Researcher: A tryptophan sits on a helix at this site on adenylate kinase isoenzyme 6 homolog from Perkinsus, and the binder is a 65-residue helical minibinder.

Target: MPYSVLVAGTPGVGKTTFSKELAAAMGSCRVIELGKTIAAEHLYSEWDDDHNCSIFDEDAVEEHLESLGVFGKENVVVDFHSPDFLPSEWFDLVVVLRCSTEALWSRLEQRHYTEAKIKENVECEIFQTILDDCREHFGEDKVLELQSVSIENIATNVQSVLAKITSTATKAH

Starting binder: NSKETMKKIIPFLKELIKRVKKEIVEVKEEMAKGKNEEEGQKELEKLKQRKYAAKELLEYFLRNQ

In silico complex, binder last:
């Protein structure tokens, strides 16, 4: 049974690393790093040079992902920081990764984010903006909140998702 | 470096709390004019939760400085 996981969280919480580890553990799984896809496929209407990010075209992104024909056909992990425009029916589970304020600040500094961009993302995380948006859009029963403060969390978090996948398969029988 | 990061976070949290307090005053002023009272009450509750979260973090960092 194909399983689709959406991985959300503030930039810097470790979405990409977690998504790759999860996909490896799921076996025969496609990983879609949506931010990179948007840039590569030019699915944006404007580029914001000040924040080094795109103002992406939600309709174009949704159409592109749909054209891949992966949902319900193969295992897939999609990661994106602001995924609450995507159809809820595409995903069996929505993972929201969380991070402590000091860890997030330090990680964004190491990525050479401007101080303004760091403050923006740290504020977003302190206020739980992405978590709340995902719960509102996808429903609380689909959302799994996980802490992503250390490398040790990656293995624990992957096991938590695998347990959800196993539980879903058991209940469907 | 954890200590250097804390030195940046503390003034950021103080400014964030100040900004949220200002937003709370603005929402209360709009509500006093009789506009959008139900939406204003929801926004006020959200802002109060944000202020509380930022204040707890500030107290944590000040205690562990």
């Amino acid at each position: 049974m194909p399983y689709s996981v959406l991985v959300a969280g503030t930039p810097g919480v470790g979405k990409t690393t977690f998504s790759k580890e999860l996909a490896a553990a799921m076996g025969s799984c496609r990983v879609i790093e949506l931010g990179k896809t948007i840039a590569a496929e030019h699915l944006y209407s404007e580029w914001d040079d000040d924040h080094n990010c795109s103002i992406f075209d939600e309709d174009a992104v949704e159409e592109h992902l749909e054209s891949l024909g992966v949902f319900g056909k193969e295992n897939v992990v999609v990661d994106f920081h602001s995924p609450d425009f995507l159809p809820s029916e595409w995903f069996d589970l929505v993972v929201v990764l969380r991070c402590s304020t000091e860890a997030l600040w330090s990680r964004l500094e190491q990525r050479h984010y401007t101080e303004a961009k760091i403050k923006e993302n740290v504020e977003c995380e302190i206020f739980q903006t992405i978590l709340d948006d995902c719960r509102e859009h996808f429903g609380e029963d689909k959302v799994l909140e996980l802490q992503s403060v250390s490398i040790e969390n990656i293995a624990t978090n992957v096991q938590s998702v695998l347990a959800k996948i196993t539980s879903t398969a058991t209940k469907a029988h | 470096n954890s200590k250097e990061t804390m030195k940046k976070i503390i003034p950021f949290l103080k400014e964030l709390i100040k900004r949220v307090k200002k937003e709370i005053v603005e929402v209360k002023e709009e509500m006093a004019k009789g506009k959008n009272e139900e939406e204003g009450q929801k926004e006020l509750e959200k802002l109060k939760q944000r202020k509380y979260a930022a204040k707890e973090l500030l107290e944590y960092f000040l205690r562990n400085q």

How do they meet?

Modeller: All structures and binding effects here are model predictions, not experimental findings. Residues numbered above 100 are the target's; the rest are the binder's. The tryptophan, W105, meets T5, K8, I9 and F12 on the binder's first helix. The second helix reaches T101, E102, I126 and F127.

Researcher: Is L57->M an improvement on the starting design?

Modeller: No, it's a predicted step backward. L57, on the second helix, rests against I126, while methionine touches T101 instead. Branched leucine may suit the greasy I126 better than a flexible chain does.

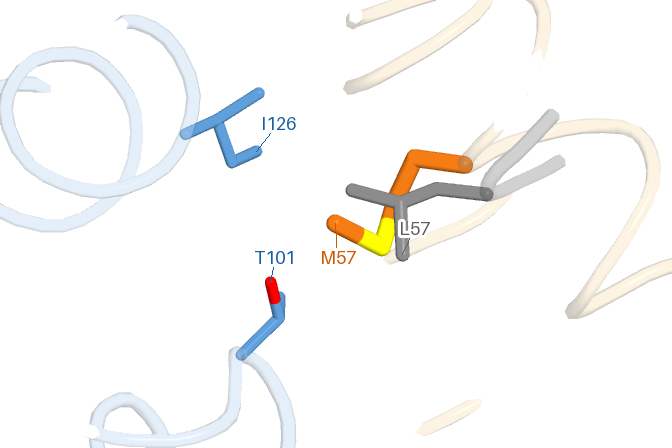
L57->M near T101 and I126, with the old side chain gray, the new one orange and target residues blue. Only one of the repeated predictions is pictured each time, with dashes for its possible hydrogen bonds; a bond that most other predictions lack is treated as absent in the text.

Researcher: Quick sanity check on K48->F: gain, loss, or wash?

Modeller: A predicted gain, making this variant the current lead. Neither side chain at this second-helix position holds a target contact, so the interface doesn't explain it.

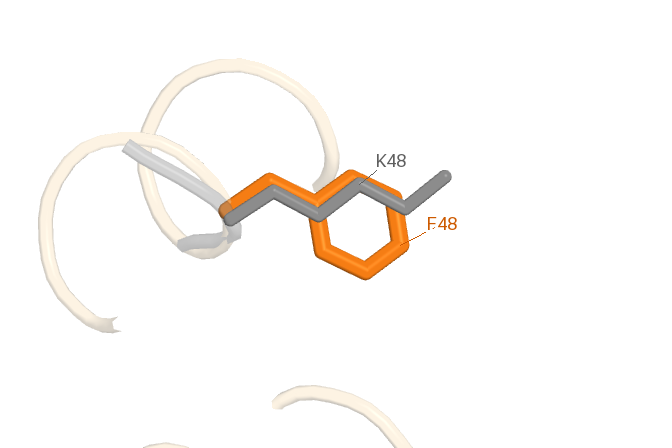
K48->F, with no target residue close enough to draw.

Researcher: Gain, loss or no change from T5->I, M31->L, R50->H and R63->A together?

Modeller: Essentially no predicted change, so none is kept. Isoleucine retains T5's contact with W105 and adds S106, while histidine lies against F127 as R50 does. Positions 31 and 63 stay off the target.

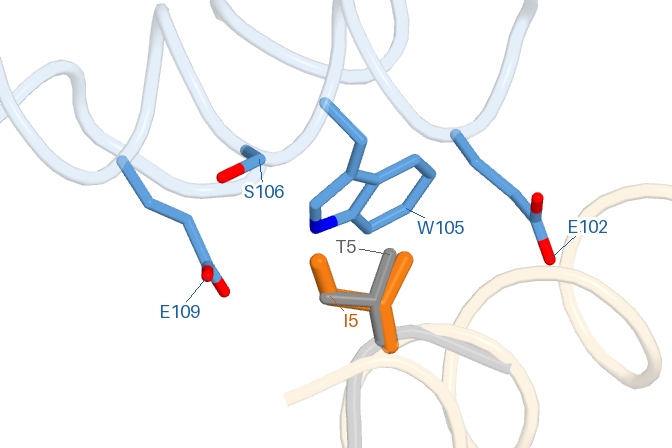
T5->I beside E102, W105, S106 and E109.

Researcher: Do K18->E, R19->K, E23->Q and R50->H improve on the current lead?

Modeller: Yes, a predicted improvement, and all four carry forward. K19 preserves arginine's salt bridge to E123, H50 still meets F127, and positions 18 and 23 have no steady partner. The contacts single out no edit for credit.

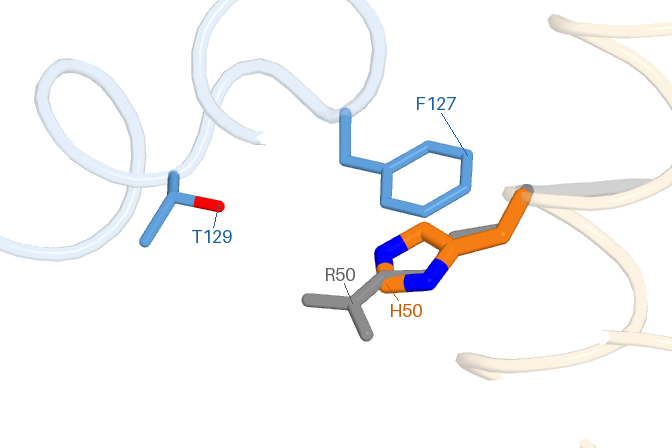
R50->H near F127 and T129.

Researcher: T5->I by itself: gain, loss, or wash?

Modeller: A predicted wash. In the current lead, T5 touches E102 and W105; isoleucine trades E102 for S106. A greasier side chain seems to add little here, and threonine stays.

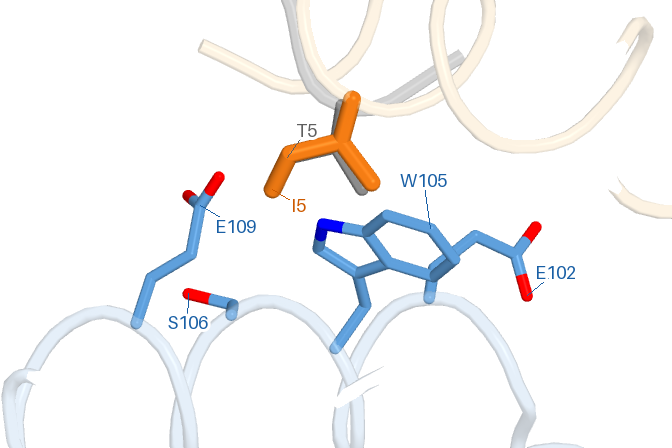
T5->I among E102, W105, S106 and E109.

Researcher: Gain, loss or no change from S2->N, K8->M, L16->M and K19->L?

Modeller: A large predicted loss, with no reliable placement on the target. In the current lead, S2 hydrogen-bonds to E102, L16 covers E123 and F127, and K8 and K19 pair with E109 and E123. Removing both positive charges from an acidic surface may hurt, though no edit is isolated.

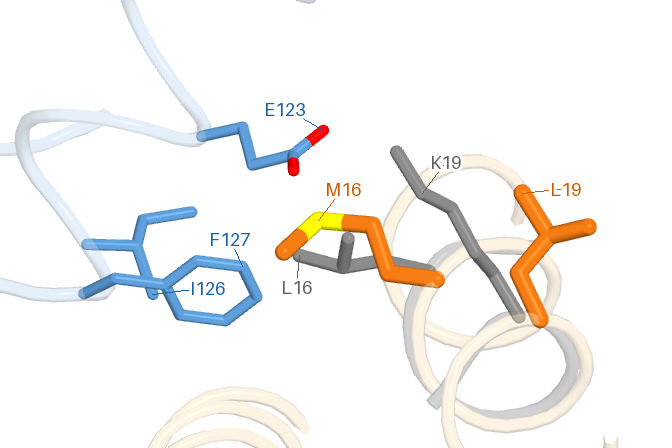
L16->M and K19->L near E123, I126 and F127.

Researcher: Is the variant with S2->A, I9->Y, F12->Y and L16->I an improvement?

Modeller: No, predicted binding falls and the binder shifts. Y9 leaves T101 and E102 for K119, Y12 hydrogen-bonds to E123 but leaves W105 and V122, I16 keeps only F127, and A2 loses the bond to E102. K8 abandons W105 and E109 for E115, and E15 loses its salt bridge to K119. New links from K46 to D132 and Q49 to Q128 apparently don't compensate.

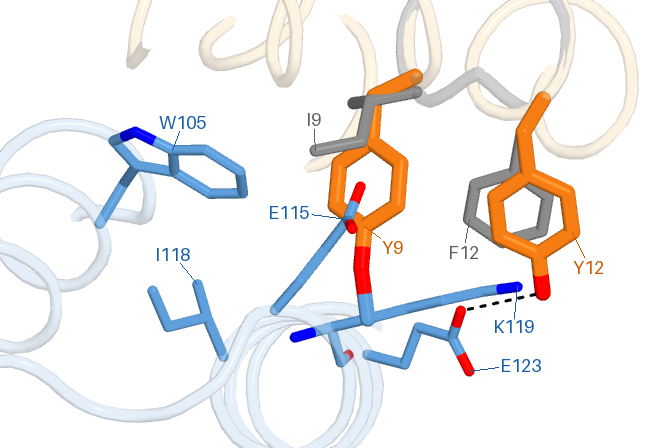
F12->Y and I9->Y near W105, K119 and E123, with the old binder laid onto the new pose.

Researcher: Quick check on S2->M, M6->K, E26->A and K35->H: gain, loss, or wash?

Modeller: A wash in the predictions, so the current lead stands. Methionine touches E102 without serine's hydrogen bond, suggesting that bond is dispensable. The other positions make no steady target contact before or after.

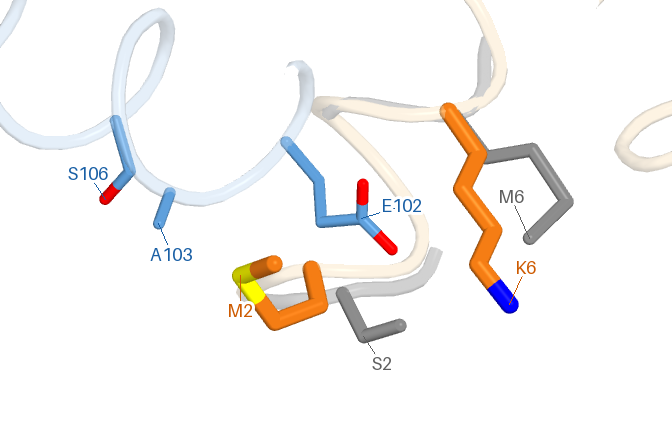
S2->M and M6->K near E102, A103 and S106.

Researcher: Gain, loss or no change from K8->E, L16->I, L57->Y and F61->Y?

Modeller: A large predicted loss. E8 hydrogen-bonds to W105 but puts a negative charge beside E109, where lysine makes a salt bridge. I16 and Y57 keep their partners, and Y61 adds hydrogen bonds to T101 and the E102 backbone. Repulsion is a plausible cause, though the other edits may contribute.

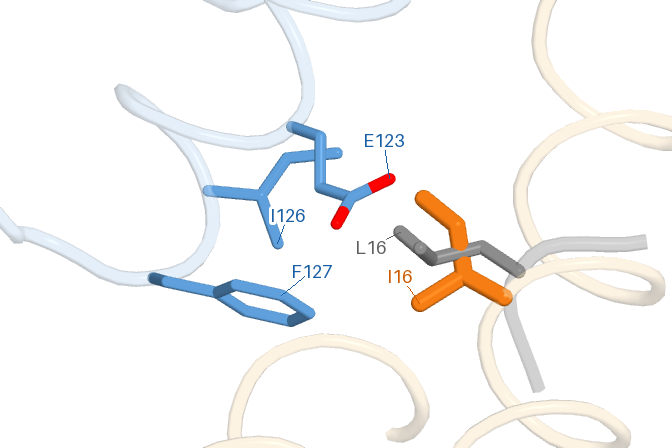
L16->I beside E123, I126 and F127.

Researcher: Would S2->R, I9->E, F12->Y and F61->Y improve on the current lead?

Modeller: No, they're a big predicted step backward. E9 hydrogen-bonds to T101, Y12 to the K119 backbone, and Y61 to T101 and E102. But R2 merely touches E102, Y12 leaves W105, V122 and E123, and E15 separates from K119. Polar bonds seem a poor exchange for the nonpolar fit of I9 and F12.

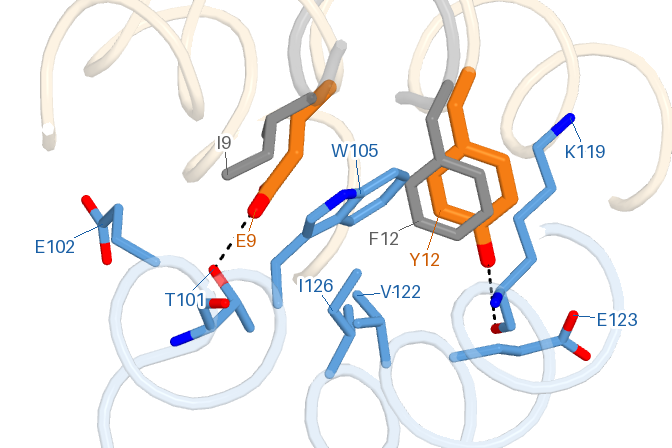
F12->Y and I9->E near T101, W105, K119 and V122.

Researcher: T5->I, L16->N, K19->L and L57->Q: gain, loss, or wash?

Modeller: A heavy predicted loss. N16 bonds to E123 but leaves F127, L19 loses the salt bridge, Q57 brings an amide against I126 while bonding to T101, and I9 slips off E102. I5 adds S106 and is neutral alone, so suspicion falls on the two polar replacements and the missing charge.

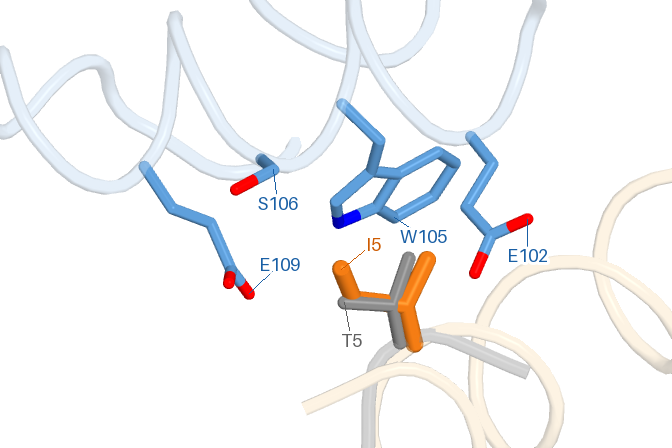
T5->I alongside E102, W105, S106 and E109.

Researcher: Gain, loss or no change from F12->Q?

Modeller: A large predicted loss, leaving no trustworthy bound arrangement. F12 nestles among W105, V122 and the carbon stretches of K119 and E123. Smaller, polar glutamine presumably can't fill that space, which points to the ring as an anchor.

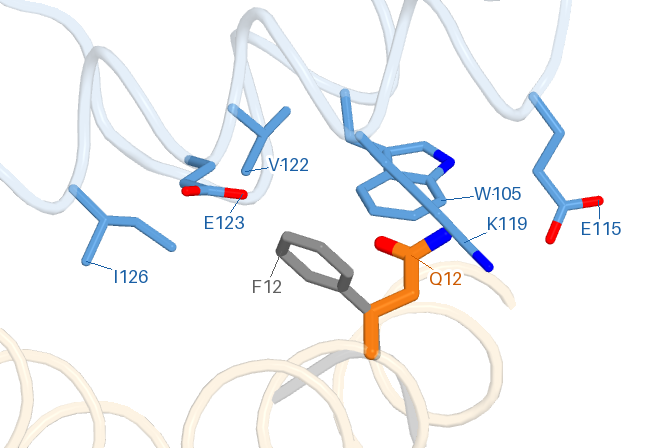
F12->Q near W105, K119, V122 and E123, with the variant laid onto the earlier design's pose.

Researcher: Is K19->I an improvement?

Modeller: No, it's expected to weaken binding. Lysine pairs with E123, whereas isoleucine finds no steady partner. Arginine makes the same bridge and leucine doesn't, so positive charge appears to be what matters.

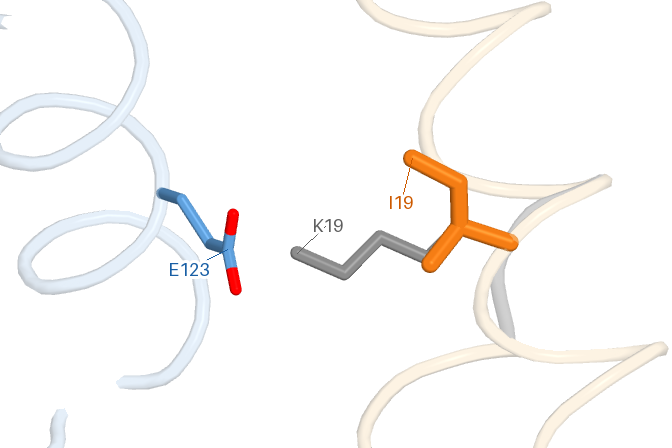
K19->I near E123.

Researcher: Quick sanity check on Y60->W: gain, loss, or wash?

Modeller: A predicted wash, so tyrosine stays. Although next to F61 on the second helix, neither ring holds a target contact.

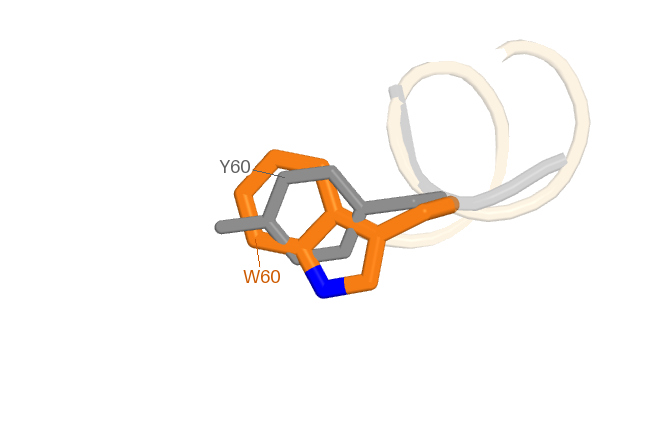
Y60->W, with no target residue within drawing range.

Researcher: Gain, loss or no change from H50->F?

Modeller: A predicted loss. Both rings lie against F127, so the contacts leave it unexplained. The position may prefer a side chain with some polar character, as histidine and arginine have.

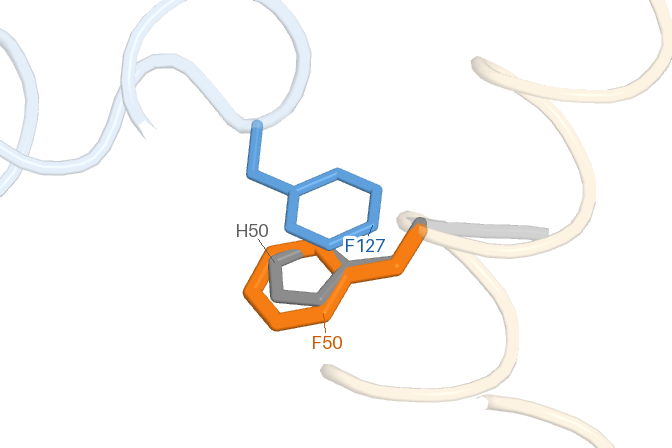
H50->F beside F127.

Researcher: Do S2->H, L16->A, A53->F and F61->H improve on the current lead?

Modeller: No, predicted binding drops sharply. H2 keeps the bond to E102, and F53 reaches F127 and Q128 where alanine only grazes I126. However, A16 and H61 lose their target contacts, and L57 leaves T101. Thinner nonpolar coverage on both helices is a likely cause, though blame can't be divided.

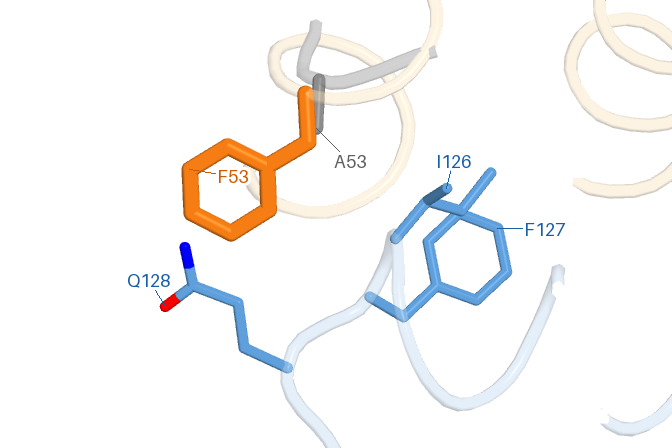
A53->F near I126, F127 and Q128.

Researcher: A53->E: gain, loss, or wash?

Modeller: A computed wash. Glutamate replaces the glancing contact with I126 with a hydrogen bond to Q128, perhaps worth little when water competes for both partners. Alanine stays.

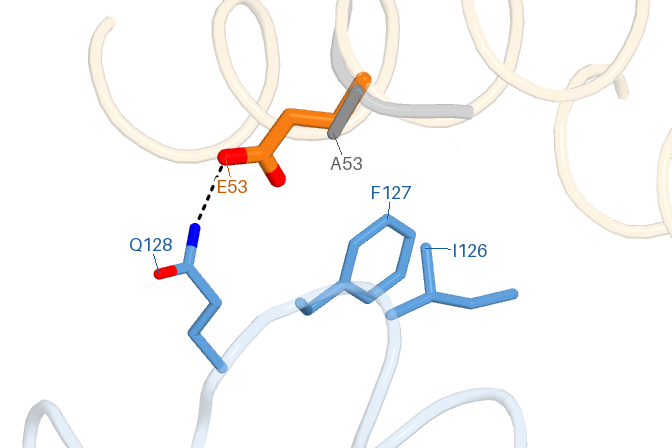
A53->E near I126, F127 and Q128.

Researcher: Gain, loss or no change from H50->R?

Modeller: No real predicted change, so histidine stays. Both side chains have flat groups that can rest on F127. This reversal suggests R50->H is not what drives the earlier four-edit gain.

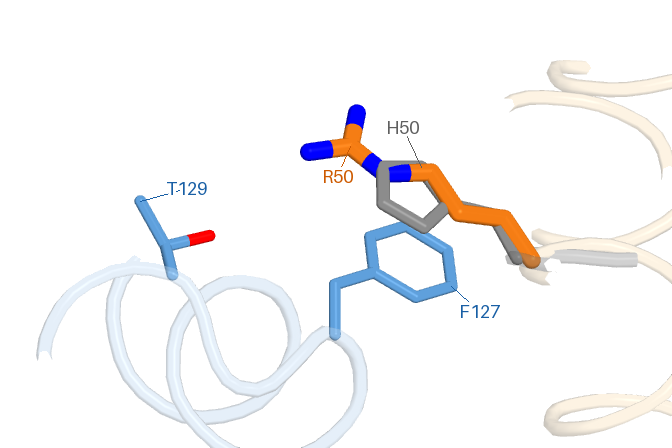
H50->R near F127 and T129.

Researcher: Is E15->D an improvement?

Modeller: No, it's predicted to be on par and isn't kept. The shorter aspartate loses the salt bridge to K119, so that pairing seems to contribute little.

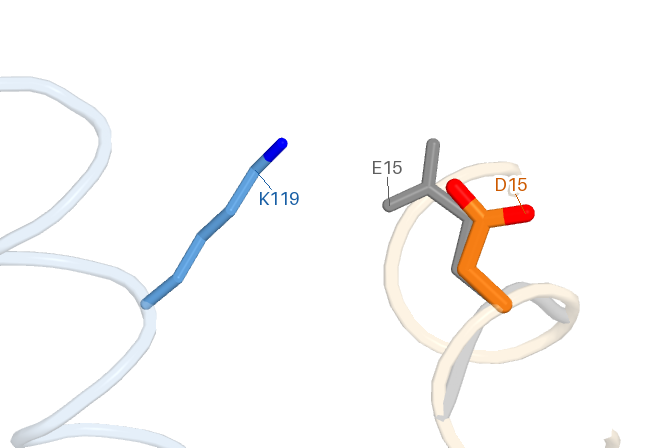
E15->D near K119.

Researcher: Which design comes out best overall?

Modeller: The one carrying K18->E, R19->K, E23->Q, K48->F and R50->H. It is predicted to bind better than the start, with a confidently modelled interface, though the contacts at those positions don't explain the gain.

Final binder: NSKETMKKIIPFLKELIEKVKKQIVEVKEEMAKGKNEEEGQKELEKLFQHKYAAKELLEYFLRNQ

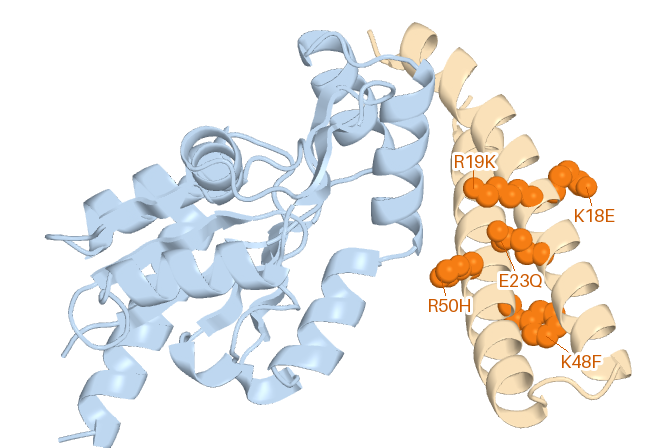
The final complex, with the target pale blue, the binder pale orange and side chains that differ from the start as orange spheres.

Researcher: What does this target want from a binder?

Modeller: The predictions favor a nonpolar center: phenylalanine at 12 against W105 and V122, and leucine at 57 against I126. I9 by W105, L16 by F127, and F61 by T101 and E102 also look worth keeping, although they change only in combinations.

Around that center, they favor positive charge at 19 facing E123 and probably at 8 facing E109, with histidine or arginine at 50. Positions 2, 5, 15, 53 and 60 tolerate some change. They disfavor an acid beside E109, phenylalanine at 50, and giving up central nonpolar packing for extra hydrogen bonds.